# Side-chain preferences of a minibinder against an Smr domain-containing protein

The binder covered two patches on an Smr domain-containing protein from Myxococcota: a largely hydrophobic stretch near the N-terminus, and an exposed strand edge with a helix beside it.

Target sequence: MKSRRPVVSPEDQALFLAAVDGAQPLETRDRLPIPPPPPSPVRVAEPPPQVELVVEGDSKRYTARAPGVSRTQLSELRAGKLHTEATLDLHGQTVELGRQQLREFLLAHHKLGRRCVLVVHGRGTHSEHGAPLREAVFADLIGPLSGLVHAFATAAPSHGGEGATYILLRGPR

Starting 65-residue minibinder: GEEEEFEELSPEERRRRARRHLARFFEENRADPRDYSFRFEGGFLILVNRDGDERWWALPALFPR

Predicted starting complex, target first:
Amino acid sequence: MKSRRPVVSPEDQALFLAAVDGAQPLETRDRLPIPPPPPSPVRVAEPPPQVELVVEGDSKRYTARAPGVSRTQLSELRAGKLHTEATLDLHGQTVELGRQQLREFLLAHHKLGRRCVLVVHGRGTHSEHGAPLREAVFADLIGPLSGLVHAFATAAPSHGGEGATYILLRGPR
Amino acid sequence: GEEEEFEELSPEERRRRARRHLARFFEENRADPRDYSFRFEGGFLILVNRDGDERWWALPALFPR
Repeated sequence: MKSRRPVVSPEDQALFLAAVDGAQPLETRDRLPIPPPPPSPVRVAEPPPQVELVVEGDSKRYTARAPGVSRTQLSELRAGKLHTEATLDLHGQTVELGRQQLREFLLAHHKLGRRCVLVVHGRGTHSEHGAPLREAVFADLIGPLSGLVHAFATAAPSHGGEGATYILLRGPR
Repeated sequence: GEEEEFEELSPEERRRRARRHLARFFEENRADPRDYSFRFEGGFLILVNRDGDERWWALPALFPR
């Protein structure tokens, strides 16, 4: 059994405790996490070089995989059978900020060796052109972020359907 | 417009919206808040369960409209 003594700013602790009925804060160091982050100048890691992915489907429902992804792995990913170790919720974000947040999220979890994650981006129900954030996520996963990606697929209905994407990450190297 | 209001919410209003979002999250998932810990980092709210699984929200996403 490990115990921690939480040390957080009083404002963050009060807000979170009131909102969640007793969830415990982790330690903090007088940080003000509320503002949107500026672009970070510190480069801990760069994404691996881009790779080509084999893409199928359409703008609402898609799969993509690197060469070497087995049919079984892709089928399991698509069916929601792989445990998602982290979820990023981007729905309601601007395209510009969402792309930045996606990059930061995937780099962090790739460095940690996480296998499967979920990104919630929304369906875009307000226009015929539908889902600029989903389209930006797709474009980045097949482009600048493709070196982090082993496969991705539209989520099963229970995990967000056309508003979310499962991502199977490559192992860190 | 009302959309610009979203970008410059007061700390109290941001706190109120975050509270509503997290309460809904725990209710919808039938989750006991005492089984979780949280942190703010880099413009994210990060919720962590006992297994170490994380859920990340970008802070503006806590305020859908």

Initially, the binder's first helix and strand lay against the region around target Phe16 and Val20, while its third strand paired with target Glu85 to Asp89. All structures and binding effects described here were computed, and none was measured experimentally.

## The strand edge and the N-terminal patch

The first mutant combined G43I, at a loop glycine without steady target contact, and W57Y, at a third-strand tryptophan resting on target Asp89. Its predicted affinity sank far below the starting design's, and no reliable complex emerged. Isoleucine may have crowded the loop, or the smaller ring may have covered the strand edge less well.

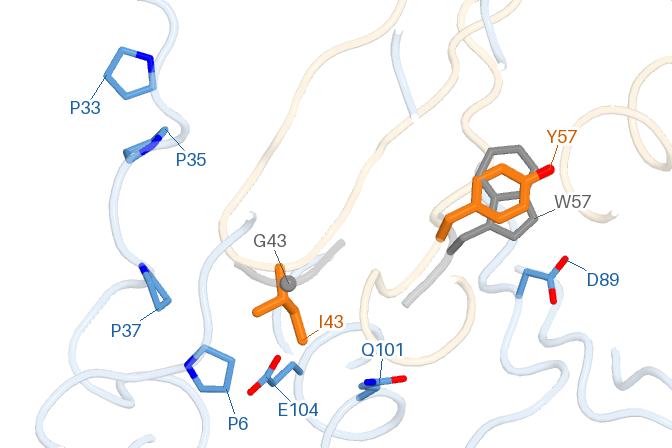
G43I and W57Y near target Asp89, Gln101 and Glu104, with old side chains gray, new ones orange and target residues blue. Throughout, dashed lines are the polar contacts of just the one model drawn; the discussion ignores those that don't recur across predictions.

F26S replaced a first-helix ring lying on target Val20, and Y36N a first-strand residue whose backbone bonded to target Gln24. Together they decreased predicted affinity and left the binder's placement uncertain. Losing two aromatics plausibly weakened both the hydrophobic contact and the binder's own core.

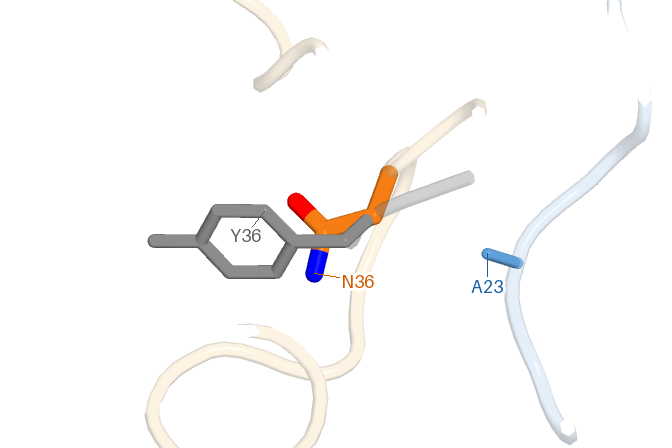
Y36N beside target Ala23.

P33L altered a loop proline touching target Val20 and Asp21, and F44N a second-strand ring against target Leu88 and Gln101. This mutant was predicted to lose much affinity and had no dependable bound structure. Asparagine probably suited the leucine poorly, although the proline's rigidity may also have mattered.

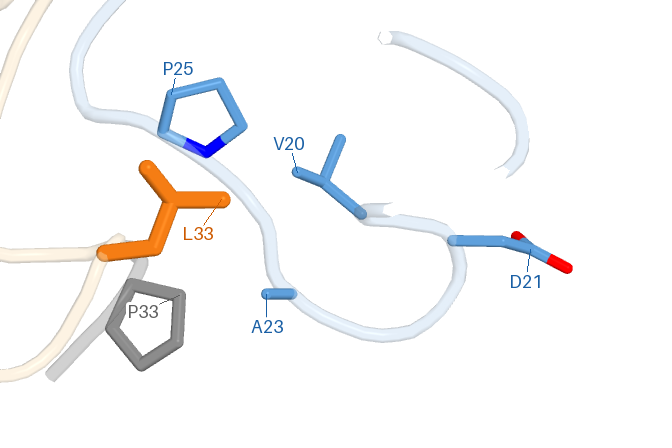
P33L near target Val20, Asp21 and Pro25.

F38S removed a first-strand ring spanning target Ala23 to Pro25, while E54I changed a third-strand residue backbone-paired with target Glu85 and Thr87. Expected binding was far weaker than at the start, with no convincing arrangement. Both replacements could still form backbone bonds, suggesting that side-chain packing or charge was responsible.

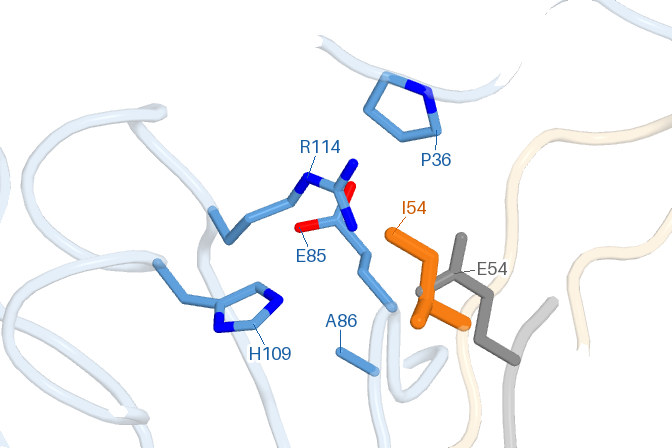
E54I among target Glu85, His109 and Arg114.

P33R replaced the proline on target Val20 and Asp21, and S37L a first-strand serine against target Leu26. Predicted affinity fell below the starting level, and the contacts were unresolved. Both mutants lacking binder Pro33 fared worse, consistent with it shaping the loop, though neither isolated it.

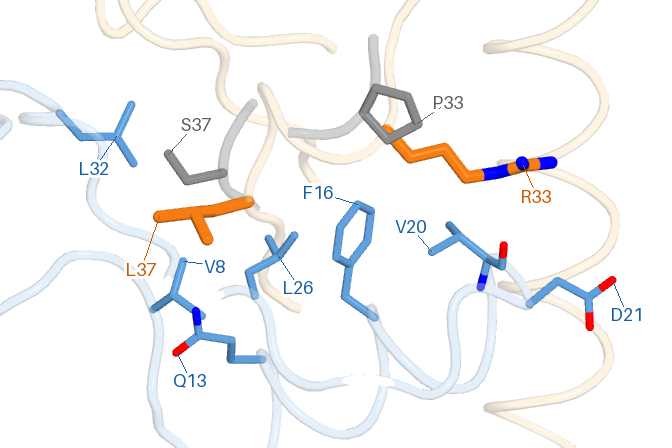
P33R and S37L with target Val20, Asp21 and Leu26.

R16E reversed a first-helix charge with no stable target partner, and R34K changed a loop arginine grazing target Gly22. The pair lowered computed affinity, yielding no trustworthy complex. The sparse original contacts did not explain this.

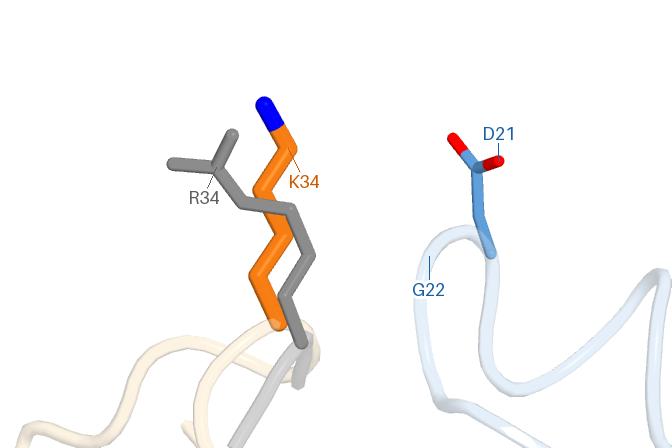
R34K near target Asp21 and Gly22.

## The third strand and the neighbouring loop

A23F enlarged a first-helix alanine brushing target Ala19. R55T removed a third-strand arginine that lay on target Thr87 and formed a salt bridge with target Asp89. The mutant was predicted to lose affinity and could not be placed reliably. Threonine, short and uncharged, could not replace that bridge, which may have contributed.

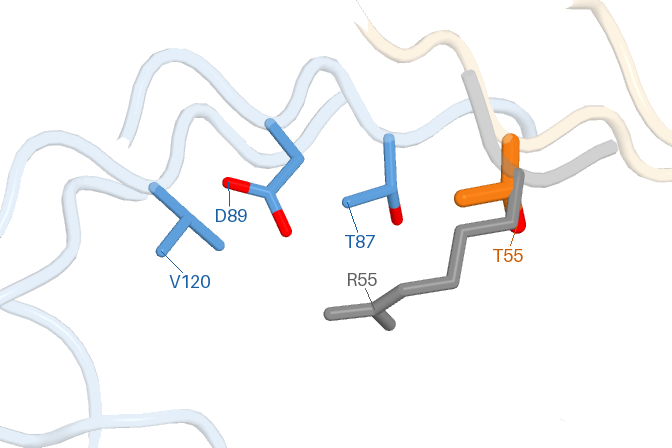
R55T with target Thr87, Asp89 and Val120.

G43L and A58L put leucines at the contact-free loop glycine and at a third-strand alanine nestled against target Gln93 and Gln101. Binding was expected to be much weaker than the starting design's, and no clear binding mode appeared. Bulky hydrocarbons probably fitted this polar corner badly.

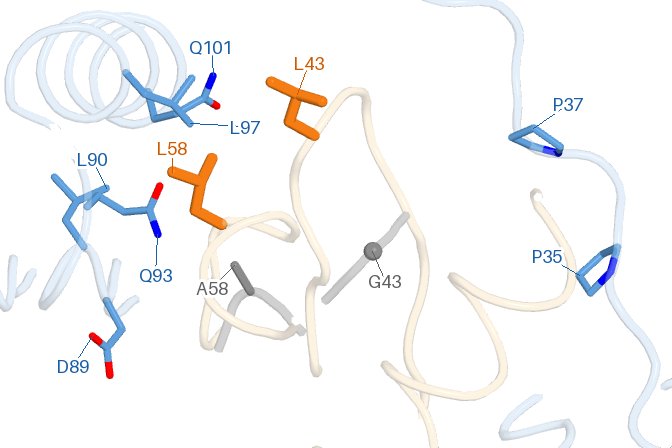
G43L and A58L near target Gln93, Leu97 and Gln101.

G43D and A58S gave polar side chains to the same free glycine and glutamine-facing alanine. Predicted affinity rose far above the start, and this became the best design so far, with both edits carried forward.

Binder Ser58 hydrogen-bonded to target Gln93 and Gln101 and paired its backbone with target Asp89, whereas binder Asp43 only grazed target Gln101. The binder shifted, bringing its Glu54 onto target His109 and losing some first-strand contacts with target Gln24 to Leu26. A small hydroxyl suits glutamine amides because it can both donate and accept hydrogen bonds. That offers a plausible explanation, although neither edit was tested alone.

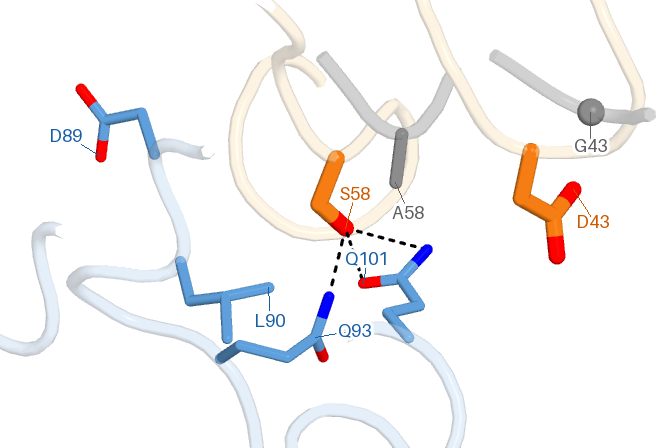
G43D and A58S with target Asp89, Gln93 and Gln101, the old binder laid onto the new pose.

## The first strand and the interface rim

A23F was next paired with first-strand R39Y, at positions that now had no steady target contact. The edits left predicted affinity essentially unaltered and were not kept. In a shifted pose, binder Phe23 found no partner and Tyr39 merely brushed target Pro36 and Pro39. Binder Arg55 regained a salt bridge with target Asp89, suggesting that this bridge was not decisive here.

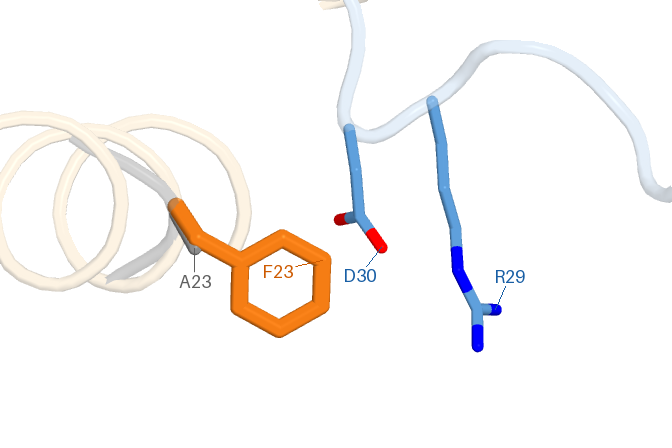
A23F near target Arg29 and Asp30, the old binder superposed on the new pose.

R34G and R39F replaced loop and first-strand arginines, neither then engaging the target. The mutant was predicted to roughly keep the affinity of the best design so far and was set aside. The pose moved, but neither new residue made lasting contact, so both charges appeared dispensable.

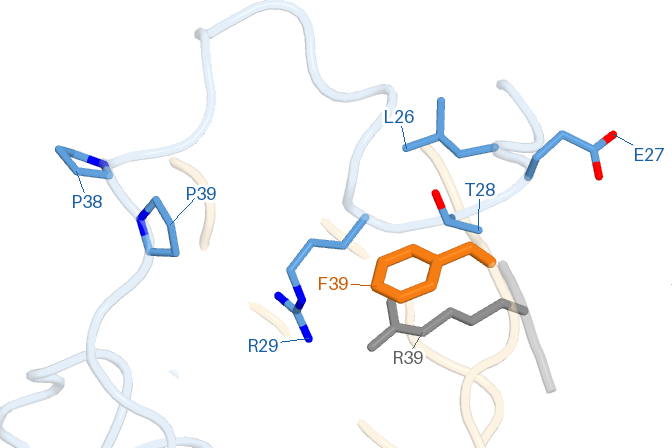
R39F near target Leu26, Arg29 and Pro38.

R39W changed the same unengaged strand arginine, and W57R the tryptophan on target Asp89. Expected binding was far weaker than for the best design so far, without a credible complex. Since position 39 had tolerated other aromatics, losing binder Trp57 seemed the likelier cause, despite arginine's charge complementing aspartate.

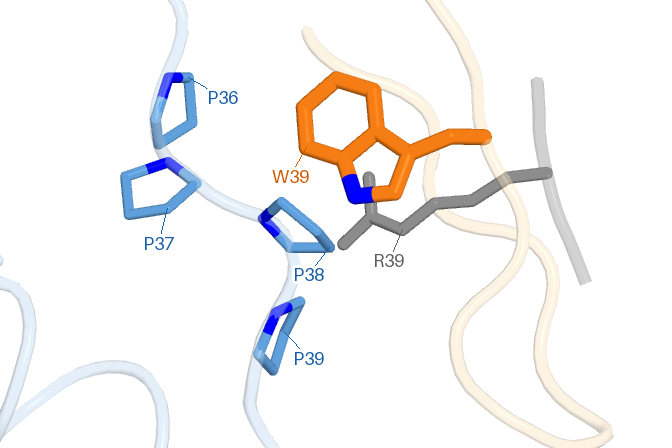
R39W beside target Pro36 to Pro39, the mutant laid onto the earlier design's pose.

## The first helix and the margins of the sheet

R20P altered a first-helix arginine lacking steady contact, and D43T the loop aspartate grazing target Gln101. Predicted affinity stayed about level, and neither edit was retained. The binder shifted, with its Pro20 unengaged and its Thr43 bonding to target Gln101 through backbone and side chain. Position 43 thus seemed to accept small polar residues without needing a charge.

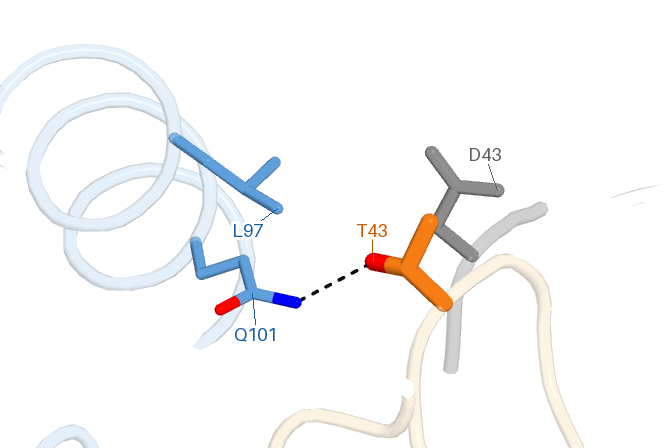
D43T with target Leu97 and Gln101.

R19P removed a first-helix arginine salt-bridged to target Asp21, while V48D changed a second-strand valine outside the interface. These edits sharply decreased computed affinity. Neither new residue held the target, and the displaced binder lost its Glu54 contact with target His109. The missing bridge, a distorted helix or a destabilizing charge in the sheet could each have contributed.

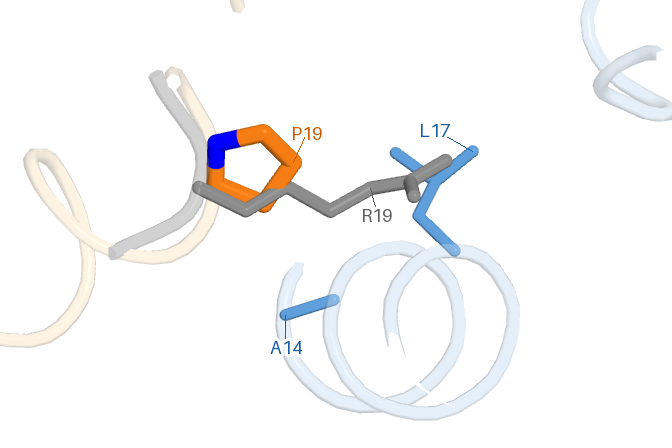
R19P near target Ala14 and Leu17, the old binder overlaid on the new pose.

E41Y replaced a first-strand glutamate without stable contacts, and G52Y a third-strand glycine whose backbone bonded to target Arg114. A large loss of affinity was predicted, and the bound geometry was uncertain. Glycine may have allowed a backbone shape or close approach unavailable to tyrosine.

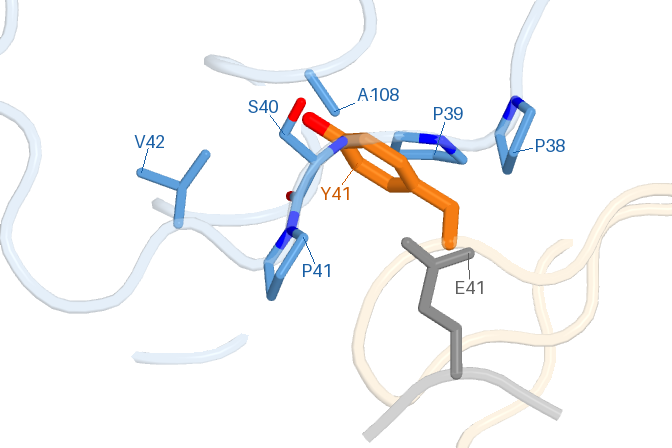
E41Y near target Pro38 to Val42 and Ala108, the mutant superposed on the earlier design's pose.

R15D changed a first-helix arginine lightly touching target Gln24, and R65Q the unengaged terminal arginine. Binding was expected to be stronger than for the best design so far, and both edits were kept. Neither new residue made steady contact, and as the pose shifted, binder Ser58 lost its backbone bond to target Asp89. The contacts did not explain the gain, though reduced positive charge may have suited this arginine-rich target.

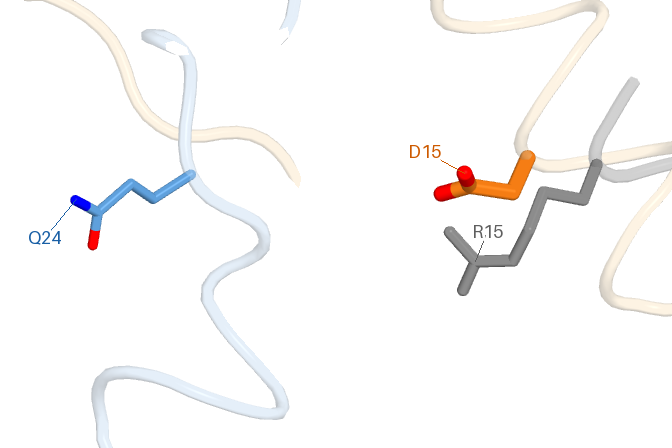
R15D near target Gln24.

## The whole interface

The best design overall carried R15D, G43D, A58S and R65Q. It had a confidently modelled interface and was predicted to bind far better than the start.

Final sequence: GEEEEFEELSPEERDRRARRHLARFFEENRADPRDYSFRFEGDFLILVNRDGDERWWSLPALFPQ

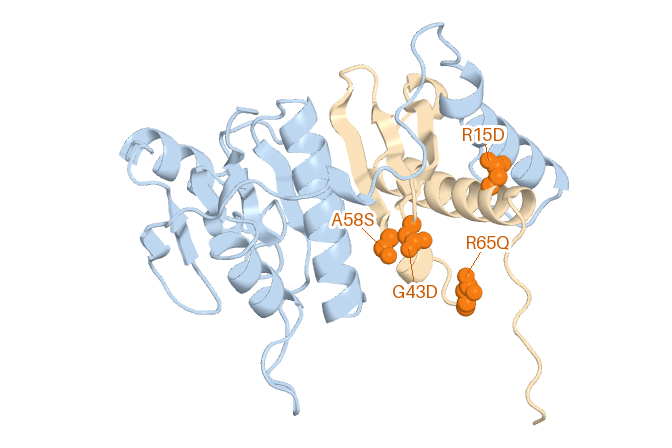
The final complex, with the target pale blue, the binder pale orange and side chains differing from the start as orange spheres.

The predictions favored an interface built on binder positions 52 to 58. Binder Glu54 and Trp56 paired their backbones with the target's strand edge, while binder Gly52 and Asp53 bonded to target Arg114 and His83, respectively. Large aromatics supplied the packing: binder Trp56 against target Leu88, Phe105, Ala108 and His109, binder Phe44 against target Leu88, Gln101 and Glu104, and binder Trp57 over target Asp89. Smaller nonpolar residues completed it, with binder Ala23 on target Phe16 and Val20, and binder Pro60 on target Leu97.

Because edits came in pairs, individual preferences remained inferences. The predictions favored serine at binder position 58, aspartate or threonine at 43, and less positive charge at 15 and 65. They disfavored bulky hydrophobic residues facing the target's glutamines, and mutants that gave up binder Pro33, Phe38, Phe44, Gly52 or Trp57.